The target is a DUF4031 domain-containing protein from Pseudonocardiales.

Target sequence: MTVYVDDAMIAATVGRLTSRWSHLIADDQAELHAFAARLGLRLAWFQHPTRTGKPRATPGSCAAENWHYDLTSGKRAQAIRLGAVPVTRRHMVAIINRRYEESR

Starting binder sequence: MVKFRLVSASPDEFVIEGESEDGQKFSGFMIKVKDPLAKAYLYVIKNGKLDKQIASAEVDKDDPEAIDSVFDLFYLAAMIYLEQ

Here is the predicted structure of the unmutated complex.
């Protein structure tokens, strides 16, 4: 069971937090939530694309399997110290695609 | 919880609208600055007009993965706003 962080590093201000933001996923949702809680993230911040109304995330699609948390650069560094595996954004997309194929 | 929908999209711009379960509305949009750089913003809507900016991002408008990530961050900003 593995937790991953990507290197998206999107420059953005969210509320009052200015950072370069990346994505946190895991092989399993329960694992992801437990790991996110260790980082001090709130469950309410979890993104499941079908529940957020995200364009392209129709039920049963691969895009709907892109459930994740968003991390500031500081939280990304903390995640790696706690054992998250750093991957490129492209590699994370491949992980999500494999997860989707396995869940069908 | 907040749901967003795409109102319009073009190569240079998008507009999204969000609404929470208790009726709080949000408007998000992207504006081209200089190819391929764009800026996106998310506002709270009050009385039918833009009120408070709660997020902003710089994005390559020709990178659909980056735009997708901006949508993620706008959802997060709306959730943080609603928790205050």
């Amino acid at each position: 069971m593995t937790v991953y962080v990507d290197d998206a590093m999107i420059a953005a201000t969210v509320g009052r937090l200015t950072s370069r933001w990346s994505h946190l996923i895991a092989d399993d949702q329960a694992e992801l939530h437990a790991f996110a809680a260790r980082l001090g993230l709130r469950l309410a911040w979890f993104q499941h694309p079908t529940r957020t109304g995200k364009p392209r995330a129709t039920p049963g699609s691969c895009a709907a399997e892109n459930w994740h948390y968003d991390l500031t650069s500081g939280k990304r560094a903390q995640a790696i110290r706690l054992g998250a595996v750093p991957v490129t954004r492209r590699h994370m997309v491949a992980i999500i695609n494999r997860r989707y194929e396995e869940s069908r | 919880m907040v749901k967003f929908r795409l109102v319009s999209a073009s190569p240079d711009e998008f507009v999204i609208e969000g609404e929470s379960e208790d009726g709080q509305k949000f408007s998000g949009f992207m504006i081209k600055v200089k190819d391929p750089l764009a800026k996106a913003y998310l506002y709270v809507i009050k009385n039918g007009k833009l009120d408070k900016q709660i997020a902003s991002a710089e994005v390559d408008k020709d990178d659909p993965e980056a735009i997708d990530s901006v949508f993620d961050l706008f959802y997060l900003a709306a959730m943080i706003y609603l928790e205050q």

Every structure and outcome here is a computer prediction, not a measurement.

Q: Binder helix residues D68 and F71 touch the target's K54 and P55, respectively, the first through a salt bridge. What is the predicted binding consequence of D68W+F71I?

A: None. W68 rests against the target's P55 and R56, while I71 makes no steady contact. The new packing may offset the losses, and the starting design remains the baseline.

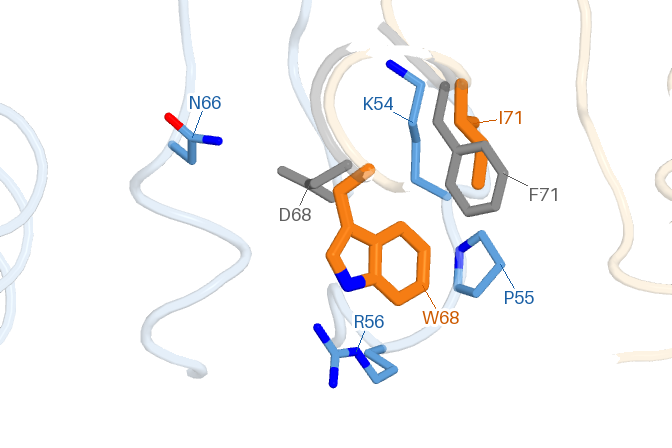
D68W+F71I near target K54, P55 and R56, with old side chains gray, new ones orange and target residues blue. In every panel, a dashed line is a polar contact in that particular model; only those that persist from model to model count as bonds in the text.

Q: In the binder's helix, D72 bonds with the target's Q47, K54 and H68, and A77 grazes target V14 and G15. Does D72L+A77E damage the interface?

A: Yes, predicted binding suffers badly, and no reliable bound structure emerges. Leucine cannot make aspartate's polar side-chain bonds, and glutamate puts a charge beside a valine, so either could be responsible.

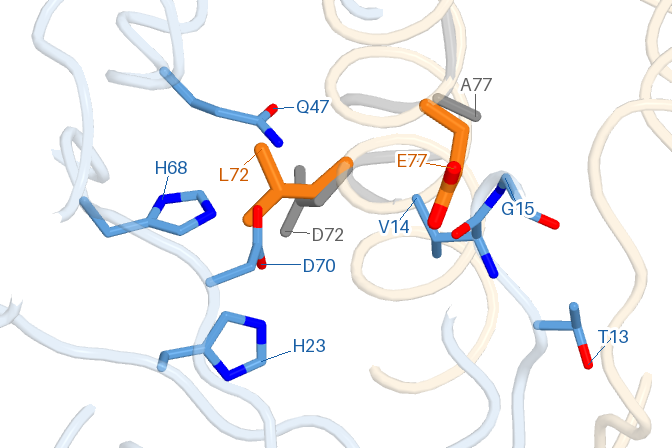
D72L+A77E laid onto the earlier pose, near target V14, G15, Q47 and H68.

Q: The binder's F4, in its first strand, shares a backbone hydrogen bond with target T52, and its helical L73 nestles against target I10, V14, W21 and D70. What happens with F4Y+L73V?

A: Predicted binding stays put, as does the baseline. Y4 only brushes the target, V73 packs on target A12 instead, and binder S69 loses its hydrogen bond to target H23. A smaller hydrophobic residue apparently suffices at 73.

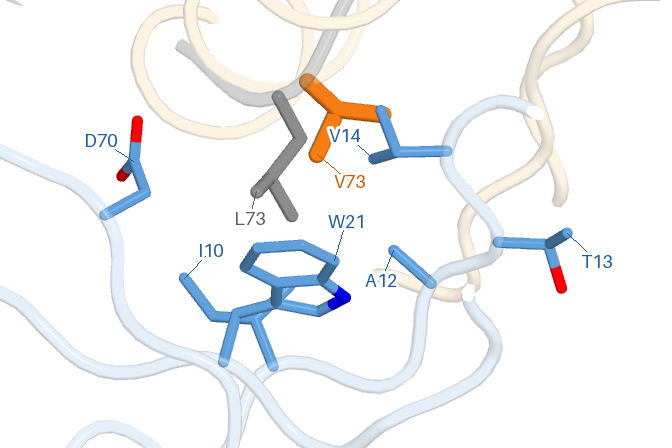
L73V among target I10, A12, V14 and W21.

Q: Binder E83, at the helix's end, bonds with the target's R42 and W45. Does changing it alongside F4 and the polar D72, in F4Y+D72E+E83D, compromise recognition?

A: Yes, predicted recognition is compromised. E72 keeps aspartate's bonds and adds target N66, but D83 retains only the R42 salt bridge, and binder L6 and F71 leave target P55. The longer side chain at 72 may nudge the helix, though this round cannot isolate that.

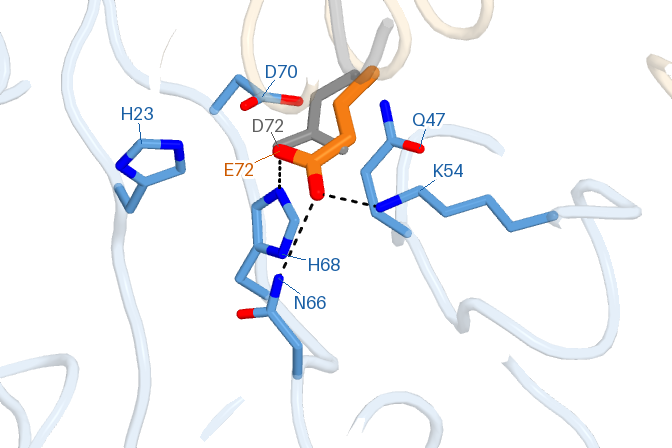
D72E among target Q47, K54, N66 and H68.

Q: Take binder F4, backbone-bonded to target T52, and A77, close to target V14. What verdict describes the predicted effect of F4P+A77P?

A: Decline. It is a steep one, leaving no dependable pose. Proline lacks a backbone NH, so it could disrupt the strand, the helix or both.

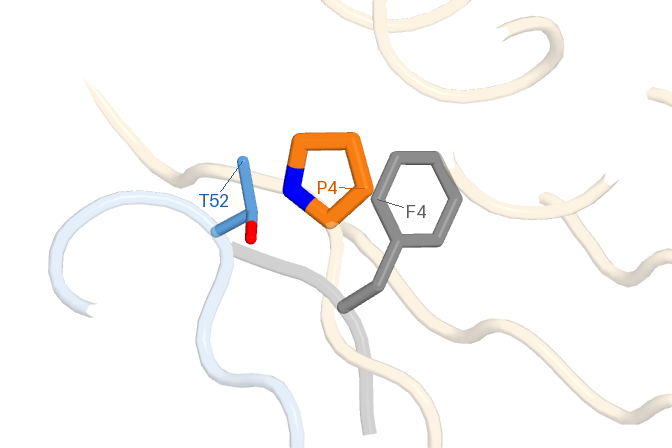
F4P beside target T52.

Q: The binder's loop residue P11 has no steady target contact, and its helical M79 just reaches target A44 and W45. Does P11Y+M79K harm the interface?

A: No, it likely benefits binding, and this variant becomes the baseline. K79 hydrogen-bonds to the backbone of target A44 and F46, and binder Y75 gains a bond to target R51's backbone. Lysine's amine plausibly suits exposed carbonyls better than methionine does, although Y11, still off the interface, may contribute indirectly.

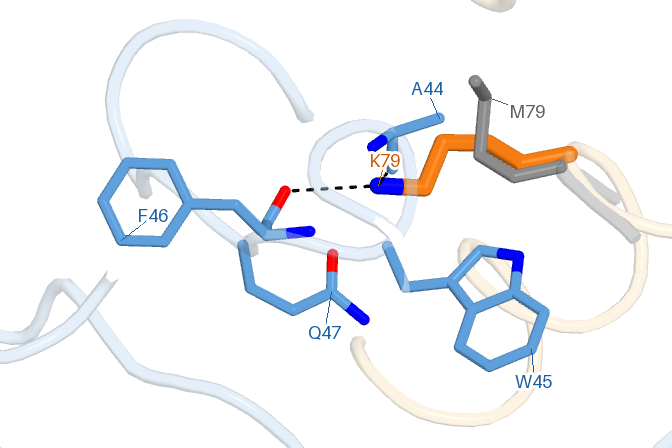
M79K beside target A44, W45 and F46.

Q: On the binder's helix, L76 sits against target V14, W21 and W45, and A77 now packs on that same valine. What does L76V+A77V do to binding?

A: Predicted binding decreases sharply, with no trustworthy complex. Valine may be too short at 76 and too bulky at 77, and two β-branched neighbors could also weaken the helix.

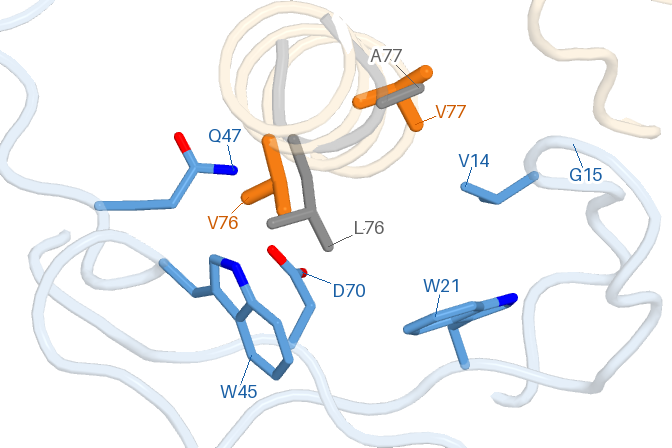
L76V+A77V near target V14, W21 and W45.

Q: Binder A66 skims target I10 and R89, while binder L73 fills the patch around target V14 and W21. Is recognition compromised by A66V+L73Q?

A: Yes, severely, according to the prediction. V66 has no stable contact, and Q73 lies against target A12, V14 and W21. Since valine was tolerated at 73, burying a polar amide there is the likelier problem.

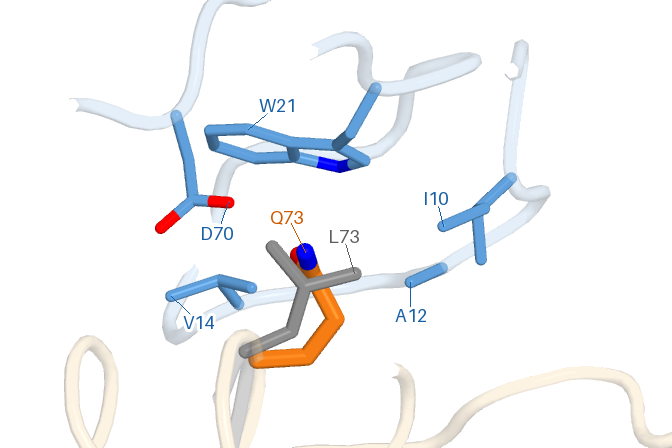
L73Q among target A12, V14 and W21.

Q: Binder D68 pairs with target K54, and binder Y75 bonds to target R51's backbone and leans on T52. How does D68T+Y75I change predicted binding?

A: Negligibly. T68 scarcely reaches the lysine, I75 packs on target Q47 and T52, and binder K79 adds a bond to Q47. Those gains may balance the lost bonds, and the baseline stands.

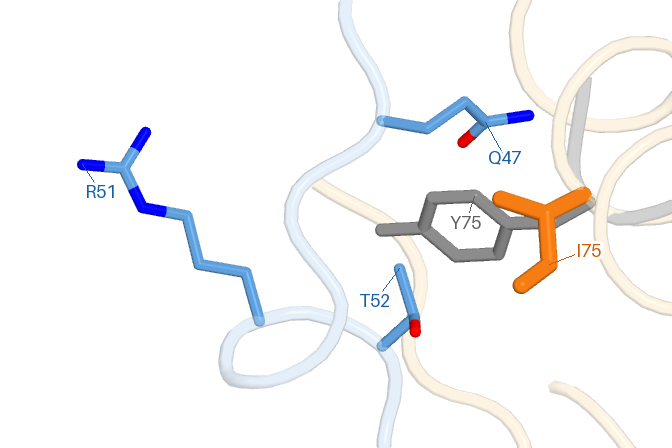
Y75I near target Q47, R51 and T52.

Q: The binder's strand residue A57 touches target A12, its L76 meets both target tryptophans, W21 and W45, and its K79 bonds to the target backbone. Would A57V+L76I+K79F damage the interface?

A: Yes, binding likely suffers. V57 still touches A12, but I76 leaves the tryptophans, keeping target V14 and adding D70. F79 packs on target A44 and W45 without hydrogen bonding. The changes at 76 and 79 are both plausible causes.

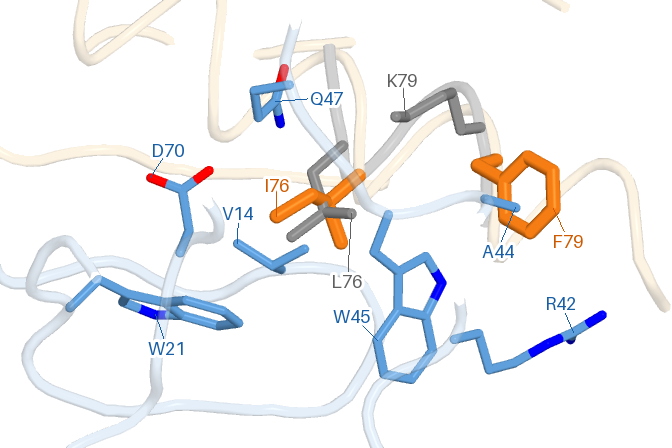
L76I+K79F near target V14, W21, A44 and W45.

Q: Binder E65 and E83 form salt bridges with target R89 and R42, respectively, and binder F4 bonds to target T52. What follows from F4Y+E65D+E83L?

A: Predicted binding holds level, so the baseline is unchanged. D65 keeps its bridge, while Y4 and L83 make only glancing contacts. The bridge to R42 seems dispensable, perhaps because it is exposed to water.

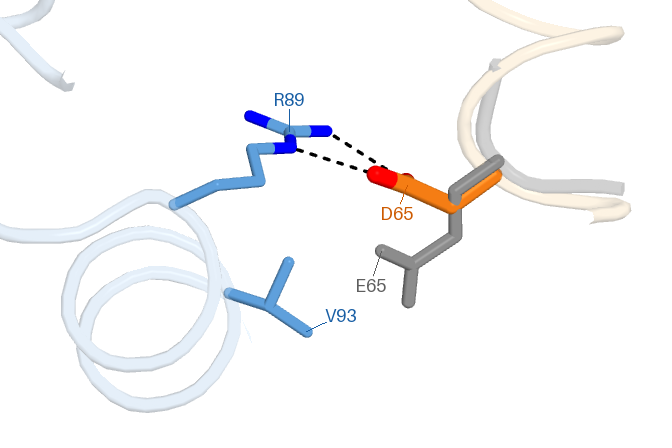
E65D near target R89 and V93.

Q: Binder strand residues G18 and A40 have no steady target contacts, whereas E83 engages target R42 and W45. Does G18A+A40F+E83N impair recognition?

A: No, predicted recognition is essentially unaffected, and the baseline stays. A18 and F40 remain off the interface, and N83 merely brushes R42, again suggesting that 83 needs no charge.

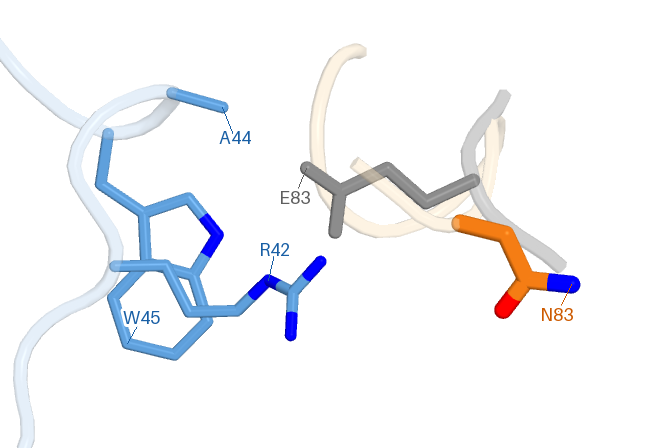
E83N near target R42, A44 and W45.

Q: Binder A66 lies near target I10 and R89, and binder F71 now rests on target K54. Which word sums up the predicted consequence of A66D+F71V?

A: None. V71 hardly touches the lysine, and D66 takes over the R89 salt bridge from binder E65. One acid probably just substitutes for another, and the baseline is retained.

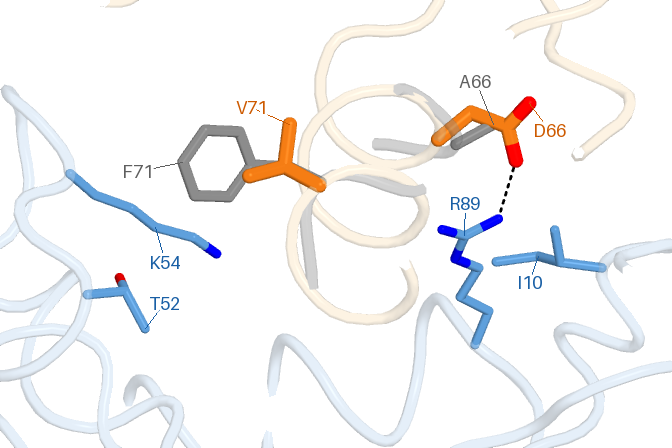
A66D+F71V near target I10, K54 and R89.

Q: In the binder strand that pairs with the target, A55 grazes target T13 and V14, and A57 packs on target A12. Binder D68 bridges to target K54. Does A55V+A57G+D68E hurt the interface?

A: Yes, binding is expected to suffer. E68 preserves the bridge, but V55 and G57 barely make contact, and binder F4 and Y75 lose their bonds to the target backbone. Glycine may loosen the paired strand, though the mutations are not tested separately.

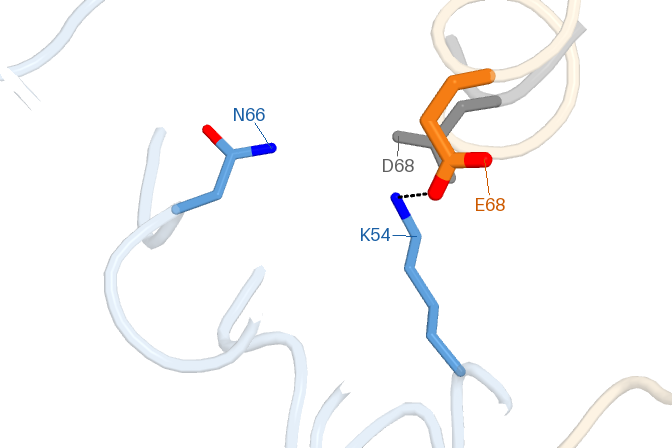
D68E near target K54 and N66.

Q: Binder strand residues L37 and A40 make no steady contact, and binder E83 bonds to target R42 and W45. What happens to binding with L37K+A40F+E83N?

A: Predicted binding increases, making this the new baseline. K37 and F40 stay off the interface, and N83 only skims R42. Binder L6 regains target P55, and K79 adds a bond to target Q47. A40F+E83N was neutral alongside G18A, which points to L37K unless G18A masked a benefit. The mutated residues' own contacts do not explain the gain.

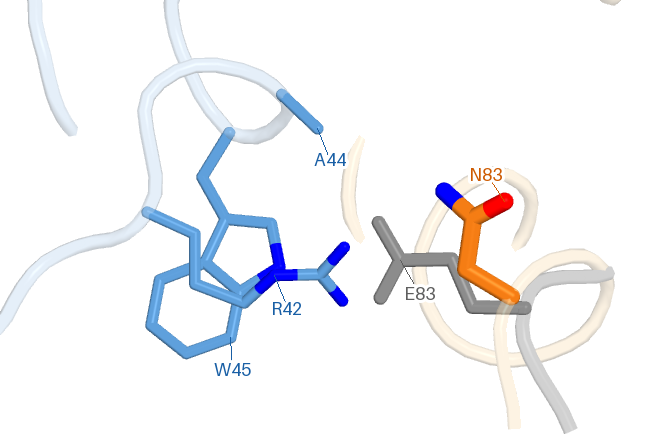
E83N beside target R42, A44 and W45.

Q: Binder F4 bonds to target T52, D68 to target K54, and S69 to target H23 while touching I10. Does F4L+D68A+S69A compromise recognition?

A: Yes, predicted recognition weakens, and the baseline is kept. All three bonds vanish, though A69 still packs on target I10. Each bond has been lost in a neutral round, so the cost may be cumulative, or may lie in the binder's fold.

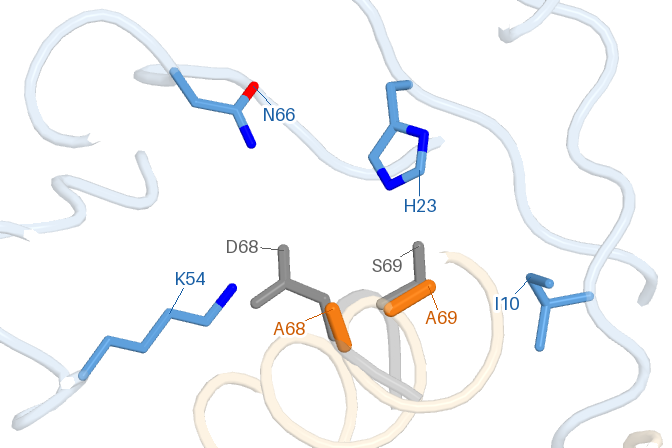
S69A+D68A near target I10, H23 and K54.

The best design carries P11Y+L37K+A40F+M79K+E83N and is predicted to bind far better than the start.

Final sequence: MVKFRLVSASYDEFVIEGESEDGQKFSGFMIKVKDPKAKFYLYVIKNGKLDKQIASAEVDKDDPEAIDSVFDLFYLAAKIYLNQ

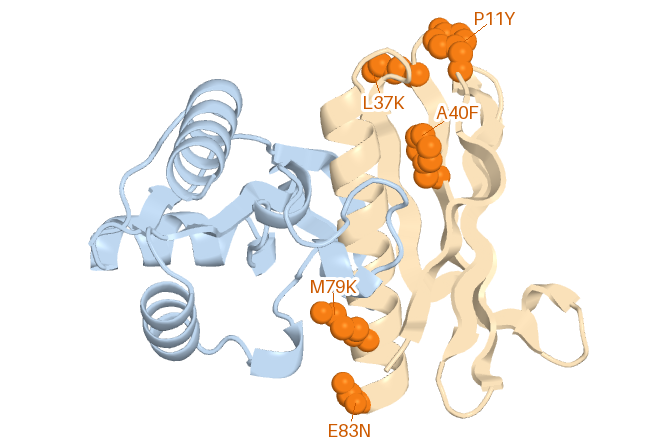
The final complex, with the target pale blue, the binder pale orange and side chains that differ from the start as orange spheres.

The predictions favor a binder that pairs a strand, through I54, S56 and E58, with the target backbone at G15, T13 and A11, and lays a helix alongside. That helix wants hydrophobic residues at 73, 76 and 80 against target I10, V14, W21 and W45, with leucine preferred at 76 and a small alanine at 77. Around this core, the predictions favor aspartate at binder 72 for target Q47, K54 and H68, and lysine at 79 for the backbone of target A44 and F46. Binder positions 68, 71, 75 and 83 look more forgiving.

Because mutations always come in groups, the cautions are inferences: avoid proline in the binder's strands or helix, glycine at 57, a polar residue at 73, β-branching at 76, anything larger at 77, and stripping several polar contacts at once.